Mutations in a minibinder directed at ribonuclease VapC

The target is ribonuclease VapC from Gammaproteobacteria.

Target sequence: MRFLLDTNAVIAMHKHQGFRTKLQQHHVADIAISVITQYELYYGAFNGSSQHLSANLLRIESIPFTTLTFTPEDAKRAAIVRAATKNQPIGSYDILIAAQALERDLILVTHNTREFMRVPKLRLEDWL

Starting binder sequence: MSEEERREVYQVITQIRIAVFERNLDKVYSDDDDDVVPEAIEYALKKAKNPRARRILIRQLRRARSGGASPATVFLALKKELKRLARQ

Predicted structure:
Amino acid sequence: MRFLLDTNAVIAMHKHQGFRTKLQQHHVADIAISVITQYELYYGAFNGSSQHLSANLLRIESIPFTTLTFTPEDAKRAAIVRAATKNQPIGSYDILIAAQALERDLILVTHNTREFMRVPKLRLEDWL
Amino acid sequence: MSEEERREVYQVITQIRIAVFERNLDKVYSDDDDDVVPEAIEYALKKAKNPRARRILIRQLRRARSGGASPATVFLALKKELKRLARQ
């Protein structure tokens, strides 16, 4: 397992052929998503149009990547990240995902490199 | 059920998830929006060995093809039933 996709990266894989091409260069086992991303995707499906709910749930439920739980060690790491970025805060959910990447030595795949580059020692790639 | 049999049932779930996921990524090249779930089940039936898993797959395939449930409903029910089987 090498890569953690942020929420926007998961959305991009359905919208952008260039992202899909990059994604398909890696094995499914090399890619993870956060349980935080899973929550955000479900929220989007239930908060959106009821006409699209079935299709959106099918897309979410079919994602074959490992879903990372949020552990007590991730919570401690997230607190360290938040303290280290207090002068230029990053989003609350982004902190949690960054912590999961750091604890597992994963490369975070994100288009929001300006924000995440503030996190010390976090490795980043942008596949857009 | 044995650990090997349990692993095989979870592999059926994984195969169906991957088949549906790949079709959802490649939608521009596939216009079978409503048929992805039954096609994934048919493919899984070619490989599934466990008789109880096969009965679940056949029942859910009939539901999907009869139009009595949405593709998402069939997929969610299939996942739940196969997971329950694997835990017995």

All structures and binding outcomes are computer predictions, not measurements.

Introduced into the starting binder, Asn24Asp + Ala72Ser + Leu76Ala lowers the predicted affinity. In the parent, meaning the best design so far, Asn24 in helix 1 rests against target Arg59, while in helix 4 Ala72 meets target Ser54 and Leu58, and Leu76 meets Glu61. The mutant has no reliable pose, so lost nonpolar contact is only a possible cause.

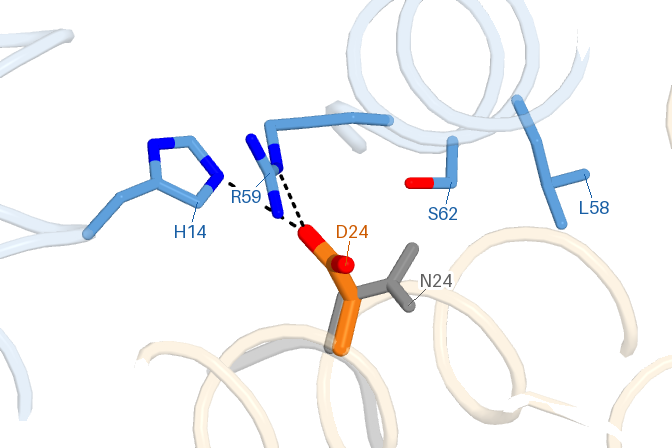
Asn24Asp near target His14, Leu58, Arg59 and Ser62, with the old side chain gray, the new one orange and target residues blue. Throughout, dashed lines are the polar contacts of just the one model drawn; the text follows the consensus of the predictions, so the two can differ.

In simulations of the complex, Val20Tyr + Phe21Thr + Leu76Ala is predicted to bind less favorably than the parent. In helix 1, Val20 lies against target Leu58 and Ser62, and Phe21 spans Met13 and Ser62 through Phe65. The mutant's placement is uncertain, but threonine probably cannot cover this largely hydrophobic patch.

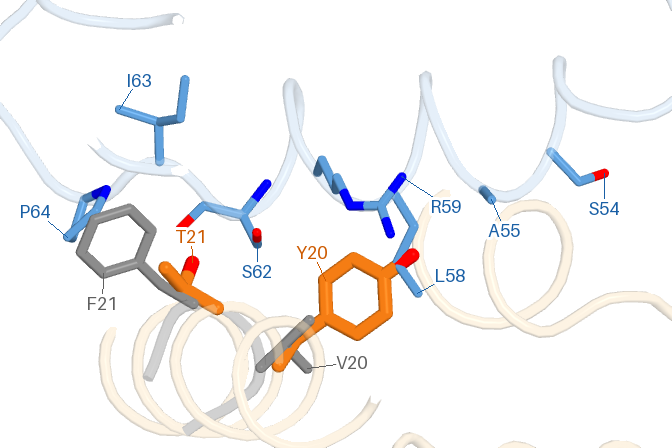
Phe21Thr and Val20Tyr overlaid on the parent's pose, near target Leu58, Ser62, Ile63 and Pro64.

Arg17Ile + Tyr29Trp is predicted to make the binder stick less tightly. Arg17 in helix 1 hydrogen bonds to the backbone of target Ile63, whereas the loop residue Tyr29 only grazes target Gln17. The new contacts are unresolved, though an isoleucine side chain cannot donate that bond.

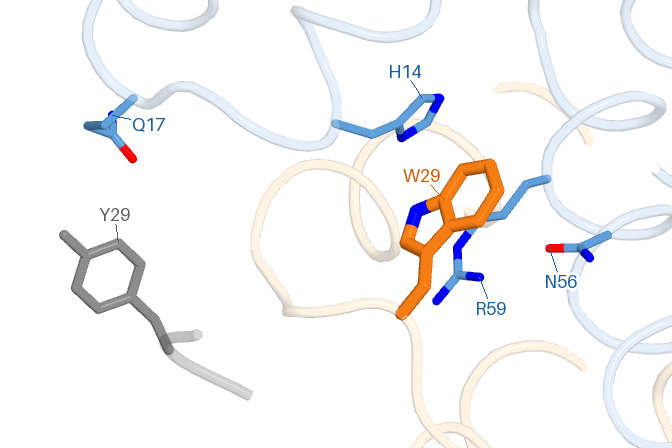
Tyr29Trp overlaid on the parent's pose, near target His14, Gln17, Asn56 and Arg59.

On this prediction, Phe21Glu + Asn24Ala + Ser70Glu would weaken binding. The mutations remove the Phe21 ring, shorten the residue facing target Arg59 and add charge in a loop that brushes target Ser54. No dependable pose emerges, and a carboxylate is plausibly a poor partner for target Met13, Ile63 and Phe65.

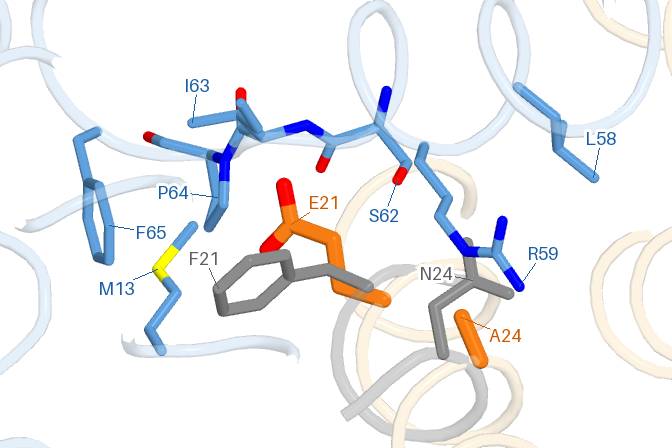
Phe21Glu and Asn24Ala overlaid on the parent's pose, near target Met13, Arg59, Ser62 and Phe65.

Bearing Ile18Tyr + Phe21Ser, the binder is expected to bind less strongly. Both original helix 1 residues touch target Pro64. The mutant cannot be placed with confidence, and the added tyrosine ring apparently does not make up for the one removed.

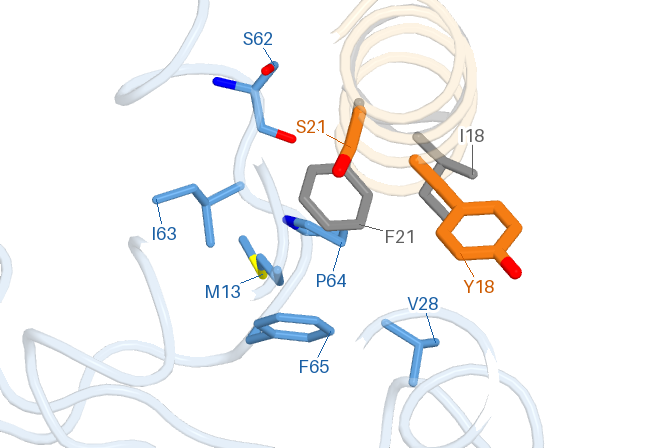
Phe21Ser and Ile18Tyr near target Met13, Val28, Pro64 and Phe65.

For the binder carrying Phe21Met + Phe75Val, computed association is disfavored relative to the parent. Phe75 in helix 4 covers target Leu58, Glu61 and Ser62. Both replacements are hydrophobic, yet the pose is unreliable, suggesting that size or shape matters at one or both sites.

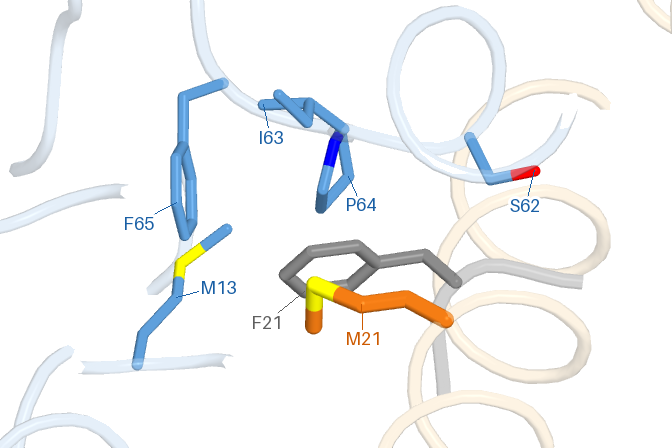
Phe21Met near target Met13 and Ser62 through Phe65.

Introducing Val20Asn + Phe21Lys + Leu76Lys compromises the predicted affinity. Nonpolar residues facing target Leu58, Phe65 and Glu61, respectively, become polar or charged. Lys76 could in principle pair with Glu61, but the model finds no convincing arrangement.

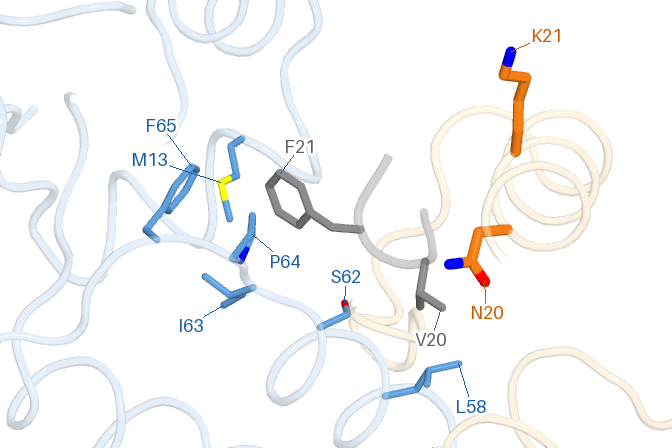
Phe21Lys and Val20Asn overlaid on the parent's pose, near target Met13, Leu58, Ser62 and Phe65.

In simulations, the Arg17Phe + Ala72Ser mutant is predicted to bind less favorably than the parent. Phenylalanine lacks a side-chain donor for the target's Ile63 backbone, and serine brings a hydroxyl beside target Leu58. Either could be costly, but the pose is too uncertain to tell.

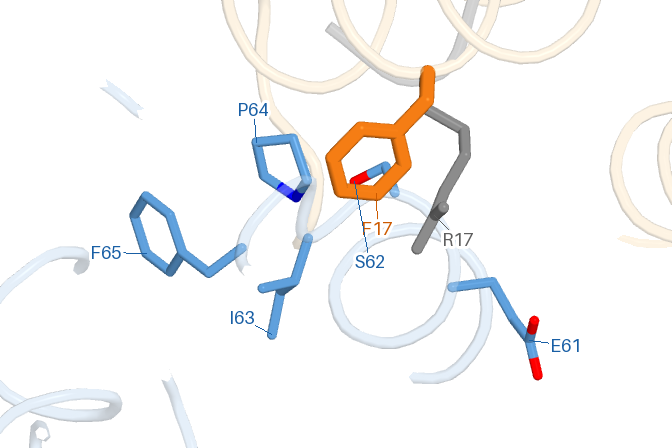
Arg17Phe overlaid on the parent's pose, near target Glu61 through Phe65.

Arg17Tyr + Lys79Phe loosens the binder's predicted hold on the target. Lys79 in helix 4 forms a salt bridge with target Glu61, which phenylalanine cannot do, and tyrosine may be too rigid to replace arginine at the Ile63 backbone. No trustworthy pose is obtained, and the starting design remains the parent.

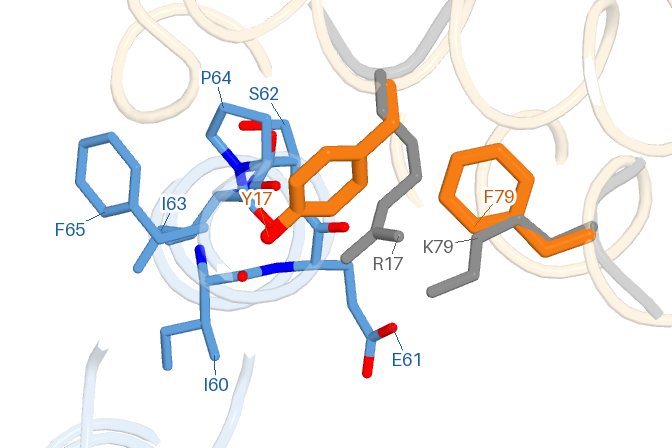
Arg17Tyr and Lys79Phe overlaid on the parent's pose, near target Glu61, Ile63 and Pro64.

On this prediction, Arg17Lys + Asp33Leu would strengthen binding. Lys17 keeps the positive charge but only skims target Glu61 through Pro64, without the former hydrogen bond. In helix 2, Asp33 has no stable contact, whereas Leu33 settles against target Ala55 and Leu58. Binder Val28 also reaches target His14, and binder Ser30 and Asp31 hydrogen bond to target Arg59 and His52, respectively. Added hydrophobic burial is a likely contributor, although neither mutation is tested alone. This mutant becomes the parent.

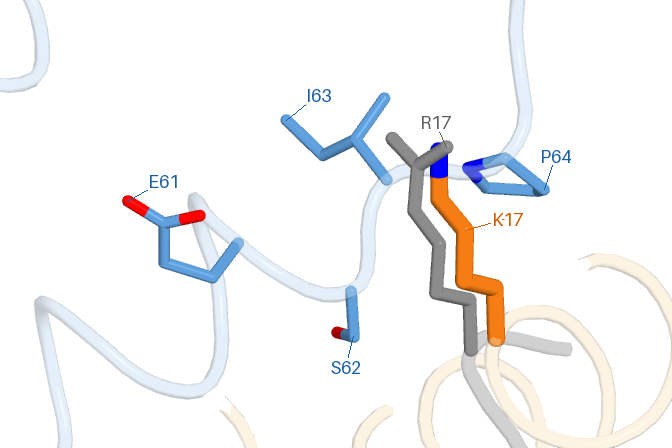
Arg17Lys near target Glu61, Ser62, Ile63 and Pro64.

Bearing Leu25Thr + Asp26Leu + Ser70Asp, the binder is predicted to bind more strongly. In helix 1, Thr25 keeps leucine's contacts with target Met13 and His14 but gives up Arg20. Position 26, previously disengaged, now leans on target Arg20 and Gln24 and forms a backbone hydrogen bond to Arg20, with leucine probably suiting the aliphatic stems of these side chains. Asp70 turns a glancing contact with target Ser54 into a hydrogen bond. Binder Phe21 trades target Ser62 for Leu23, and binder Asn24 loses Arg59 and Ser62. All three mutations carry forward.

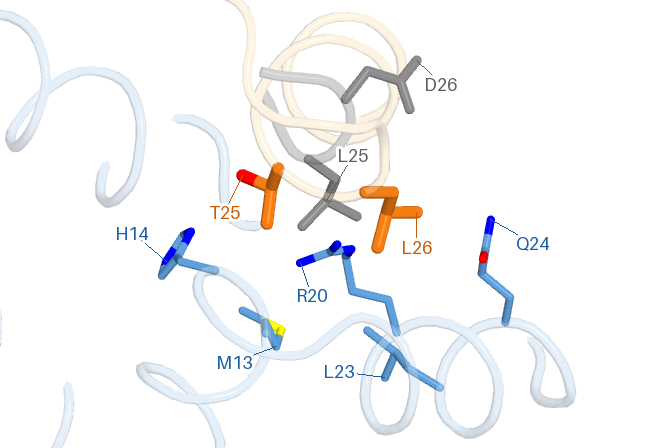
Leu25Thr and Asp26Leu near target Met13, His14, Arg20, Leu23 and Gln24.

For the binder carrying Lys17Glu + Ile18Val + Lys79Leu, computed association is strongly disfavored. In the current parent, Lys17 touches target Ser62 and hydrogen bonds to the Ile63 backbone, Ile18 rests on Pro64, and Lys79 engages both the charge and the backbone of Glu61. The mutant has no credible pose, plausibly because both amino groups are gone and Glu17 introduces negative charge near target Glu61.

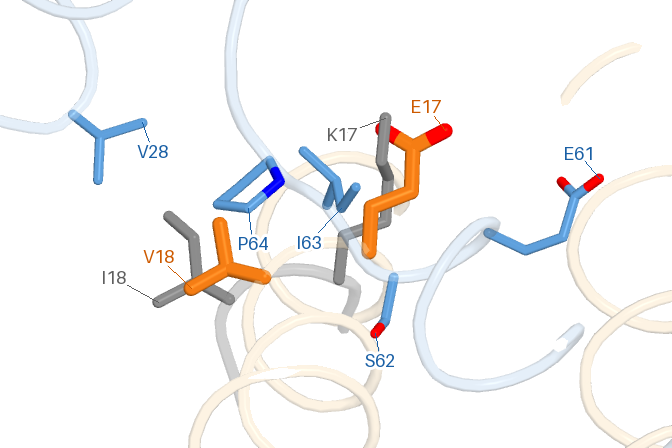
Lys17Glu and Ile18Val overlaid on the parent's pose, near target Glu61, Ser62, Ile63 and Pro64.

Introduced into the parent, Ile18Leu + Leu26Gln sharply reduces the predicted affinity. Leu18 still meets target Pro64, but Gln26 loses the contacts with Arg20 and Gln24. Binder Thr25 leaves target Met13 and Phe21 leaves Leu23, while Phe21 and Asn24 recover their earlier contacts with Ser62 and, for Asn24, Arg59. Since both aspartate and glutamine fail to engage from position 26, a hydrophobic residue appears preferable, though Leu18 may share in the loss.

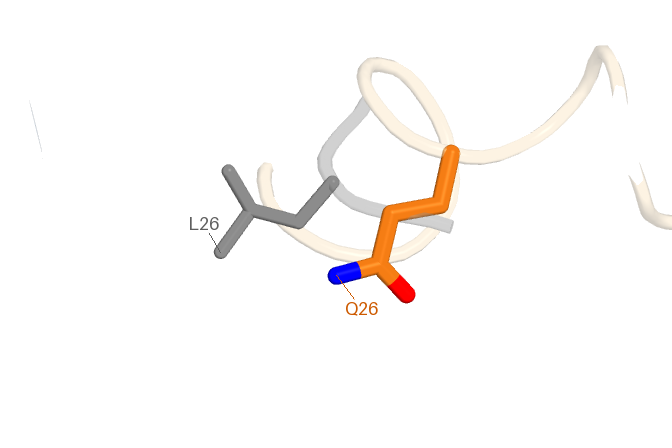
Leu26Gln with the parent overlaid on the new pose, and no target residue close enough to be drawn.

In simulations, the Glu8Gln + Asp35Val mutant is predicted to bind more favorably than the parent. Neither position, in helices 1 and 2 respectively, touches the target consistently before or after. Binder Ala72 gains contact with target Leu58 and Lys79 with Glu61, while Val37 loses Leu58. These small shifts do not clearly explain the result, and any benefit from removing two negative charges is conjectural. Both mutations are retained.

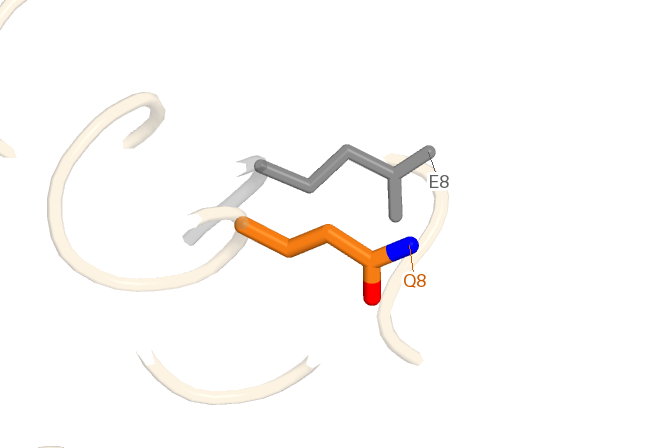
Glu8Gln, with no target residue close enough to be drawn.

Thr14Gln + Tyr29Gly is predicted to make the binder stick more tightly. Thr14 in helix 1 has no lasting contact, whereas the longer Gln14 lies against target Pro64 and hydrogen bonds to its backbone. Loop position 29 stays clear of the target, and binder Phe21 gains contact with Ile63. Glutamine's reach offers a reasonable explanation, although glycine could act through the loop. This mutant becomes the parent.

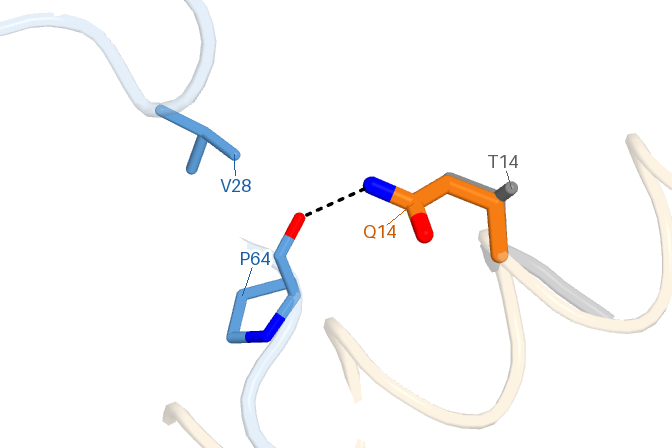
Thr14Gln near target Val28 and Pro64.

On this prediction, Phe21Met + Lys79Arg would make binding much weaker. Met21 keeps target Pro64 and Phe65 but loses Met13, Ser62 and Ile63. Arg79 preserves the salt bridge to target Glu61 but not the backbone hydrogen bond. Binder Lys17 also loses its bond to target Ile63 and Val20 leaves Leu58, although the Thr25 backbone gains a bond to Arg20. Retaining hydrophobicity and charge thus appears insufficient without the matching shapes.

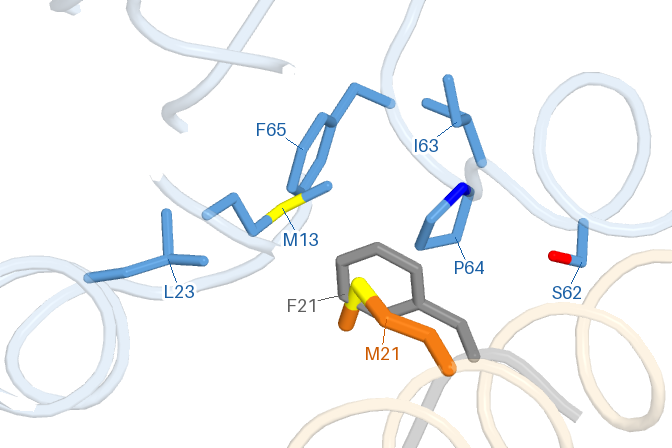
Phe21Met near target Met13, Leu23 and Ser62 through Phe65.

The best design overall is the Thr14Gln + Tyr29Gly mutant, which also inherits Glu8Gln + Arg17Lys + Leu25Thr + Asp26Leu + Asp33Leu + Asp35Val + Ser70Asp. Its interface is modelled with confidence, and its predicted binding is far better than that of the starting design.

Final binder sequence: MSEEERRQVYQVIQQIKIAVFERNTLKVGSDDLDVVVPEAIEYALKKAKNPRARRILIRQLRRARSGGADPATVFLALKKELKRLARQ

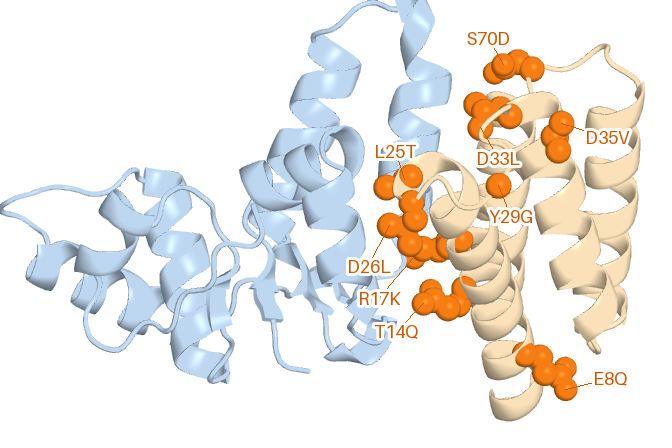
The final complex, with the target pale blue, the binder pale orange and side chains that differ from the start shown as orange spheres.

The predictions favor a hydrophobic center with well-placed hydrogen bond donors beside it. Binder Phe21 supplies a broad ring over target Met13 and Ser62 through Phe65, with Ile18 on Pro64. Nonpolar Val20, Leu33, Ala72 and Phe75 surround target Leu58, and Leu76 covers Ser54, Leu57 and Glu61. Binder Thr25 suffices against target Met13 and His14, while Leu26 extends the interface to Arg20 and Gln24. Long, flexible donors suit the exposed backbone, with binder Gln14 at target Pro64, Lys17 at Ile63 and Lys79 at Glu61, where it also forms a salt bridge. The models argue against replacing Phe21, even with methionine, placing nonpolar, aromatic or acidic residues at position 17, removing the charge at 79, or making position 26 polar. Because every mutant combines mutations, these preferences remain inferences.